Reading the interface between a nanobody and a Lactococcus DUF86 protein

The target is a DUF86 domain-containing protein from Lactococcus, or possibly one domain of it, and the binder is a nanobody. All structures and binding effects described here come from computer modelling rather than measurement.

Target sequence: MQHNRDLYYLEQMVYHAEEALEFFSQIDNSEERLFNDSLYQKGISKSLEQMGEMLAVGRISVELQERYNYIPWRAIKGYRNMGVHEYDRIDWSEVSALLKSELRGNIADLQMIIQKERRNKQL

Starting nanobody: QVQLVESGGGLVQAGDSLRLSCAASGRTSRIYVMAWFRQAPGKEREFVAAISWRSGKTYYADSVRGRFTISKDNAKNTVNLRMNSLKSEDTAIYYCAALTVSPLVLSFDEEAYDYWGQGTQVTVSS

In silico complex, binder last:
Amino acid sequence: MQHNRDLYYLEQMVYHAEEALEFFSQIDNSEERLFNDSLYQKGISKSLEQMGEMLAVGRISVELQERYNYIPWRAIKGYRNMGVHEYDRIDWSEVSALLKSELRGNIADLQMIIQKERRNKQL
Amino acid sequence: QVQLVESGGGLVQAGDSLRLSCAASGRTSRIYVMAWFRQAPGKEREFVAAISWRSGKTYYADSVRGRFTISKDNAKNTVNLRMNSLKSEDTAIYYCAALTVSPLVLSFDEEAYDYWGQGTQVTVSS
């Protein structure tokens, strides 16, 4: 039960992370557009917020997070705050850095974790 | 590990200015945010100001906006808090804090911060 729940929320986390990258690609991966296009800011913020929500209590287990502690789980959980009325606290330079380079590496690592966890269940 | 040391506290009169400094040492390359919190007698510790190390974006509590200025000196790994127009309500122990994860949204909650200094007393007499 917990193992299947972990896999479900890991896959949802990847989905939302890929959605954020897709939105960024629609503005040509442009930092200038990201800083100035409120429609895409809202879309990207929602995707990142949902990515963080996959770490809400009762979702991805602490045991799995400790097993794969090279994932920045604490930072990702903090993305949950992007959807609240604290929009002026968003650091768009950090969002840009995430979208340009860091997020793809996290997606690749999460996908490998999903494959490894599925393989362990089948054995 | 990161060590934080505050300095510059003291006793001043209402309306005076004071500058606090916080020196960081150790694994300082891991610092993403430096912040100031304060705790008045009988009250909970509260956020004062913060600065993002990479972007330089600054954040202020409403109670200090326009009177306090946070700045950083990357060469010295220090953060300064210039406090102007001090009021008796500003009397508190001021703490420096550091955040060592990459934030997208800055938190004003003390639980988000990883490392803390010992604090420096600021007393504003009327």

Numbering runs sequentially along each chain, without an antibody scheme.

The starting nanobody grips a mostly helical patch with CDR2 and CDR3. In CDR2, S52 and S55 hydrogen-bond to target D91, K57 rests against that residue, R54 forms a salt bridge with target E94, and Y59 lies against target R89.

In CDR3, L104 nestles among target Y79, M82, E94, V95 and L98, while the backbones of L104 and L106 pair with those of target D91 and R89. Binder S102 hydrogen-bonds to target E94, and V105 and F108 add to the packing around target R89. Binder V101, A112 and D114 meet target R74. Each mutant is compared with the reference, the best design so far, which is initially this one.

What happens with S102N/F108Y, both in CDR3?

Result: The pair is predicted to stabilize the complex, and the mutant becomes the reference. Binder N102 keeps serine's hydrogen bond to target E94 and now packs against it too, while Y108 lies on target R89 as phenylalanine did. Binder K57 gains contact with target R89 and I90, and V101 with target A75. A longer polar side chain may fill the space beside the glutamate better, but neither substitution can be credited separately.

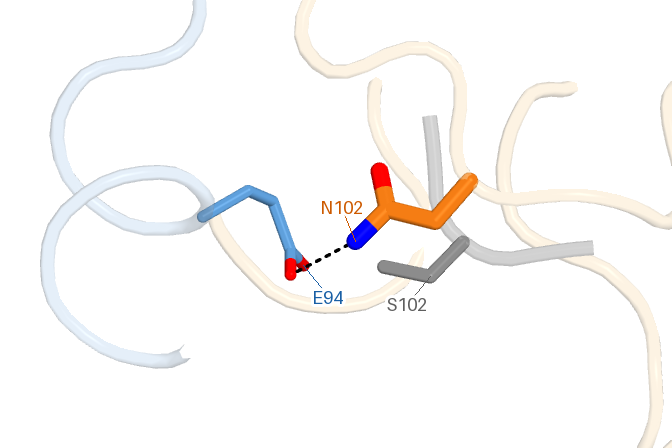
S102N beside target E94, with the old side chain in gray, the new one in orange and target residues in blue. Dashes in these pictures mark polar contacts in a single prediction; the text follows the consensus of the predictions, so the two can differ.

How does S55P in CDR2 fare?

Result: This mutant is far less likely to bind, by the model. Binder S55 donates a hydrogen bond to target D91, whereas proline has neither a hydroxyl nor a backbone NH and restricts the loop's shape. Either could matter, but the mutant has no reliable modelled position on the target, so its contacts cannot be read.

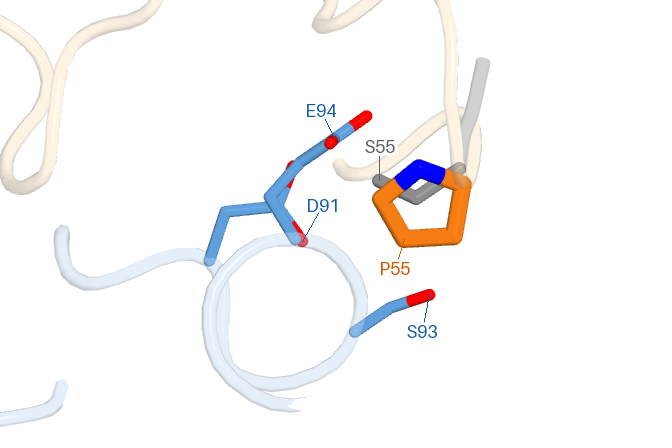
S55P laid onto the earlier design's pose, near target D91, S93 and E94.

What does R54S do in the same loop?

Result: It is expected to hurt. The salt bridge from binder R54 to target E94 becomes a hydrogen bond from serine. The glutamate still has a partner, but a short neutral one, which suggests that arginine's charge and reach both count here.

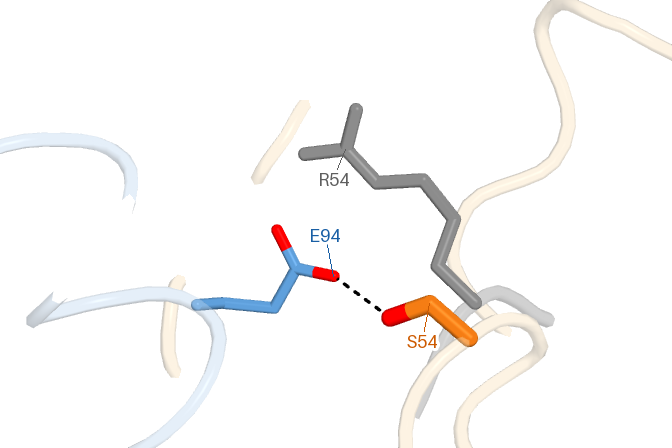
R54S next to target E94.

What about K57R, also in CDR2?

Result: The model predicts a less stable complex. Binder K57 hydrogen-bonds to the backbone of target D88 and packs along R89, I90 and D91. Arginine keeps the D88 bond and adds one to the I90 backbone, but retains packing only on R89. Its broad, flat tip may fit this loop less closely than lysine does, despite the same charge.

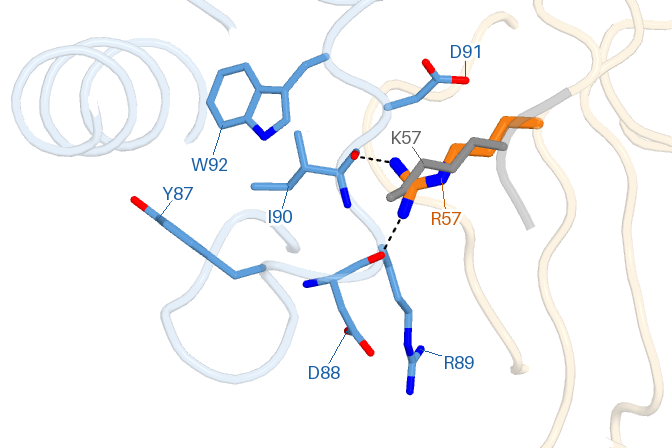
K57R alongside target residues Y87 through W92.

What comes of P103Y/A112D in CDR3?

Result: These substitutions are expected to help, and both enter the reference. Binder P103 only grazes target G78 and Y79, whereas Y103 packs on target R74, A75 and G78 and hydrogen-bonds to R74. Small alanine and glycine residues leave room on a helix for a ring to lie flat. Binder D112 keeps alanine's backbone hydrogen bond to target R74, while K57 loosens from target D88, R89 and I90. The tyrosine is a plausible source of the gain, though it is not tested alone.

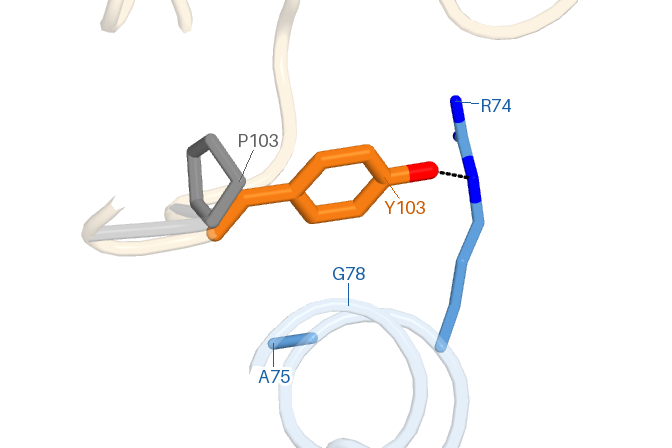
P103Y with target R74, A75 and G78.

How does D112E compare?

Result: Predicted binding is about the same, and the reference keeps D112. Both acidic residues hydrogen-bond to target R74 through the binder's backbone, which probably explains why a longer side chain matters so little.

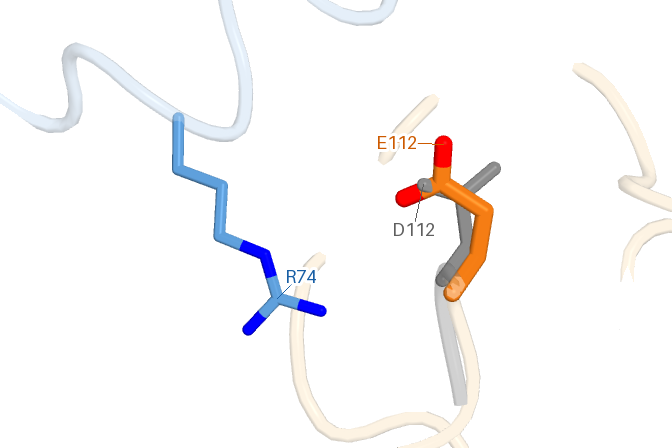
D112E near target R74.

What is the effect of R54H/K57R in CDR2?

Result: Together they are predicted to destabilize the complex greatly. Binder H54 hardly reaches target E94, so the salt bridge is gone. R57 hydrogen-bonds to the backbone of target D88 and I90, which lysine only brushes in this reference, and binder L104 gains packing on target L98. Histidine is shorter than arginine and usually neutral, so the loss fits the R54S result, but K57R was also unfavorable alone and may share the cost.

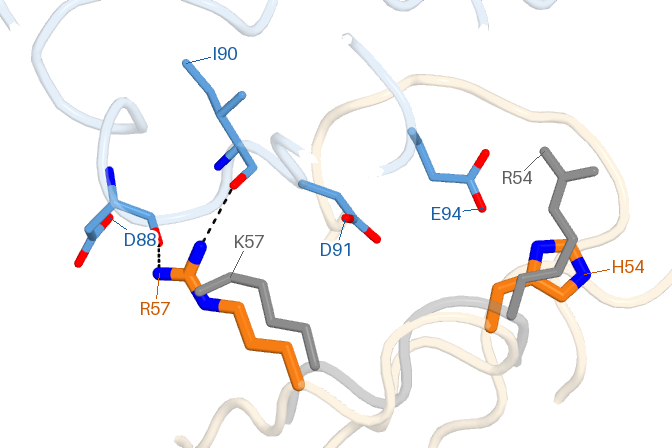
R54H/K57R with target D88, I90, D91 and E94.

How does the nanobody respond to S52A/N102I, spanning CDR2 and CDR3?

Result: By the model, it is much less likely to bind. Binder A52 cannot make serine's hydrogen bond to target D91, and I102 cannot make asparagine's to target E94. Binder Y103 also loses its hold on target R74 and A75. Taking hydrogen-bond donors away from acidic residues is a likely cost, although each substitution's share is unknown.

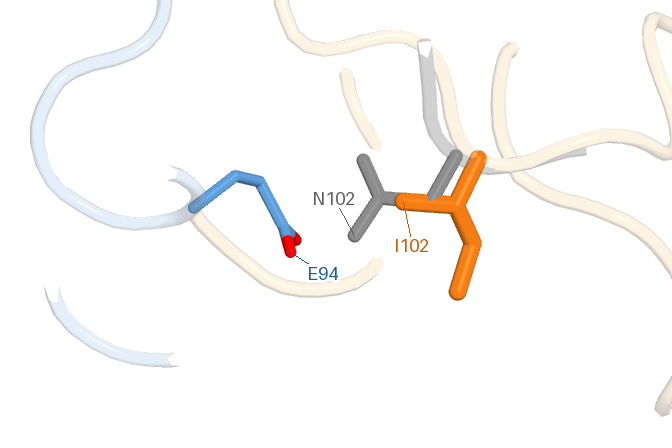
N102I beside target E94.

What follows from N102Q/D114M in CDR3?

Result: The combination is expected to hurt. Binder Q102 loses the hydrogen bond to target E94 and only skims target A75, Y79, L98 and E102. Binder M114 gives up the salt bridge to target R74 and finds no lasting partner. Binder V101 and Y103 also leave that arginine, with Y103 now bonding to target D91, and K57 gains a bond to the target's I90 backbone. This suggests a rearranged CDR3, perhaps because glutamine is too long for the place asparagine occupies.

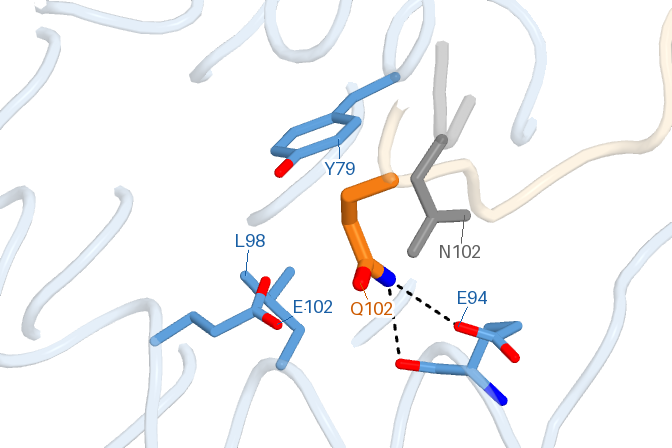
N102Q among target Y79, E94, L98 and E102.

And L104P/D114N, in the same loop?

Result: A large loss of stability is predicted. Binder P104 keeps leucine's contacts with target Y79, M82, E94 and V95 and the backbone bond to D91, while N114 trades the salt bridge for a faint touch on target R74. Binder V101 and Y103 again leave R74. New hydrogen bonds from binder K57, N102 and E111 to target D88, E102 and R74, respectively, do not compensate. Proline may distort the loop, but the contacts at 104 do not themselves explain the drop.

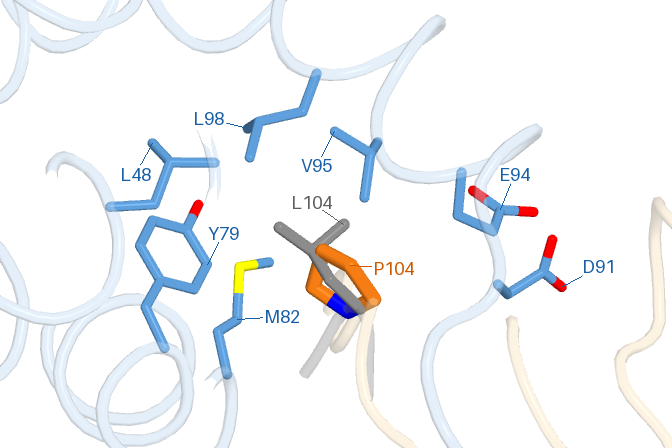
L104P among target L48, Y79, M82, D91, E94, V95 and L98.

What does L99G do near the start of CDR3?

Result: The mutant is more likely to bind, by the model, and takes over as the reference. Binder L99 only grazes target R74, and glycine makes no sustained contact. Elsewhere, binder K57 regains its bond to the target's D88 backbone and its packing on R89 and I90, while V105 loses target N81 and D112 loses its backbone bond to target R74. Glycine may let the loop settle more comfortably, but the contacts offer no direct explanation.

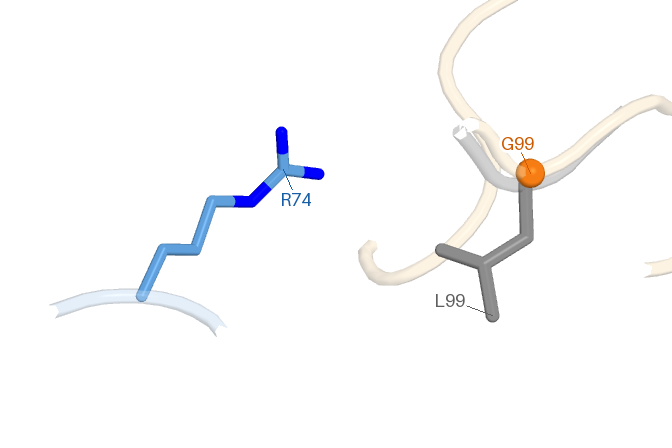
L99G near target R74.

How does R54M/D112S, in CDR2 and CDR3, turn out?

Result: It is expected to hurt badly. Binder M54 is long but uncharged and scarcely meets target E94. Position 112 touches target R74 only lightly before and after, and binder V105 recovers contact with target N81. The missing salt bridge is the likelier cause, in line with the other substitutions at 54.

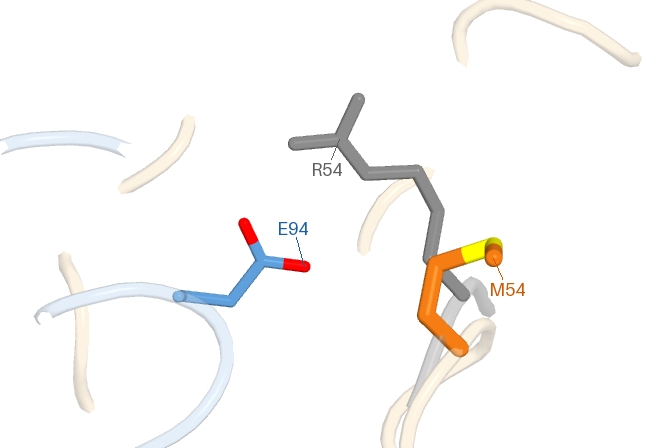
R54M next to target E94.

What happens with L104Y/L106Y in CDR3?

Result: Binding becomes far less likely in the model, which cannot place this mutant with confidence. In the reference, binder L104 fills the largely hydrophobic pocket around target Y79, M82, V95 and L98, and the L106 backbone hydrogen-bonds to target R89. Bulkier rings might crowd the pocket or upset that pairing, but without a dependable structure this is conjecture.

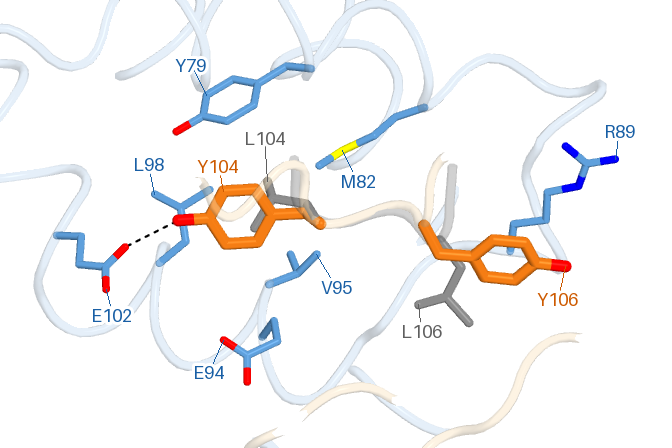
L104Y/L106Y with target Y79, M82, R89, E94, V95, L98 and E102.

What about V101I/S107D, also in CDR3?

Result: This pair is predicted to destabilize the complex. Binder I101 packs on target R74 and A75 as valine does. D107 packs on target R89 and forms a salt bridge with it, where serine had little contact. Binder Y59 gains a hydrogen bond to target R89, and D112 a salt bridge to target R74. However, binder Y108 loses its packing on R89, and L106 loses a backbone hydrogen bond to it. The new charge may draw the arginine out of a better arrangement, though a cost from isoleucine cannot be excluded.

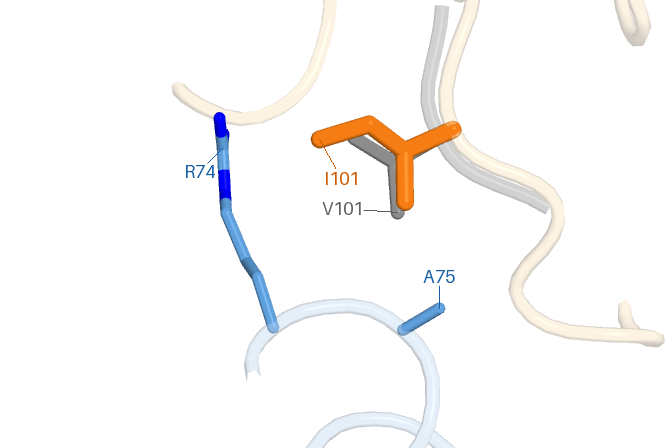
V101I against target R74 and A75.

What is the effect of S55A/Y59E in CDR2?

Result: The mutant is less likely to bind, according to the model. Binder A55 loses the hydrogen bond to target D91. E59 still packs on target R89 but forms no salt bridge, and it loses tyrosine's contact with target D88. The missing hydroxyl at 55 and a negative charge close to that aspartate could both contribute.

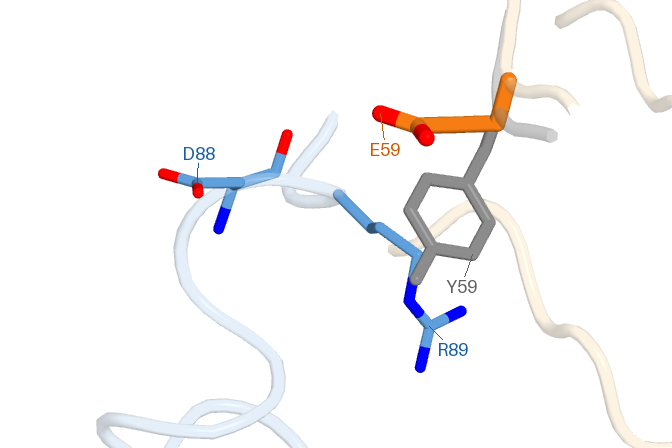
Y59E beside target D88 and R89.

How does D114I in CDR3 compare?

Result: Predicted stability is essentially unchanged, and the reference stays. Isoleucine drops the salt bridge to target R74 and makes no regular contact, while binder V105 regains target N81. This salt bridge therefore seems dispensable, which suggests that the earlier losses with D114M and D114N owe more to the accompanying N102Q and L104P.

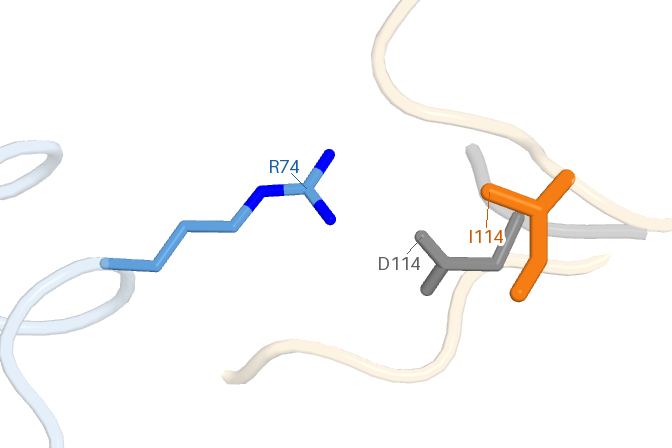
D114I near target R74.

The best design overall carries L99G/S102N/P103Y/F108Y/A112D, all in CDR3. It has a confidently modelled interface and is predicted to bind far better than the starting nanobody.

Final nanobody: QVQLVESGGGLVQAGDSLRLSCAASGRTSRIYVMAWFRQAPGKEREFVAAISWRSGKTYYADSVRGRFTISKDNAKNTVNLRMNSLKSEDTAIYYCAAGTVNYLVLSYDEEDYDYWGQGTQVTVSS

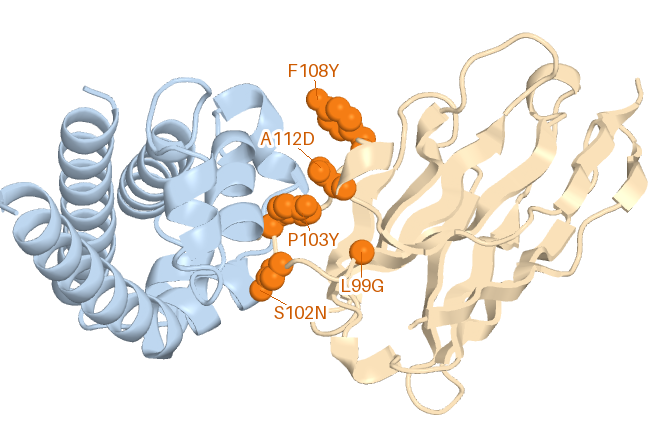
The whole final complex, with the target in pale blue, the binder in pale orange and side chains that differ from the start as orange spheres.

What does this target want from a binder?

The predictions favor complementary partners for target D91 and E94: small hydrogen-bond donors at binder 52 and 55, a long positive arginine at 54, and a compact polar asparagine at 102. They favor leucine at 104 for the hydrophobic pocket, with the backbones of 104 and 106 paired to the target. The best design also lays Y103 across target R74, A75 and G78 beside V101, and surrounds target R89 with K57, Y59, V105 and Y108. Several of these preferences rest on paired substitutions and are less certain than those for R54, K57 and glycine at 99.

The modelled results argue against neutral residues at 54, arginine at 57, proline at 55 or 104, and tyrosines at 104 and 106 together. Positions 112 and 114 appear more forgiving. Salt bridges need judging in their setting: the one to target E94 seems important, the one from binder D114 seems optional, and adding one to target R89 comes with displaced contacts and weaker predicted binding.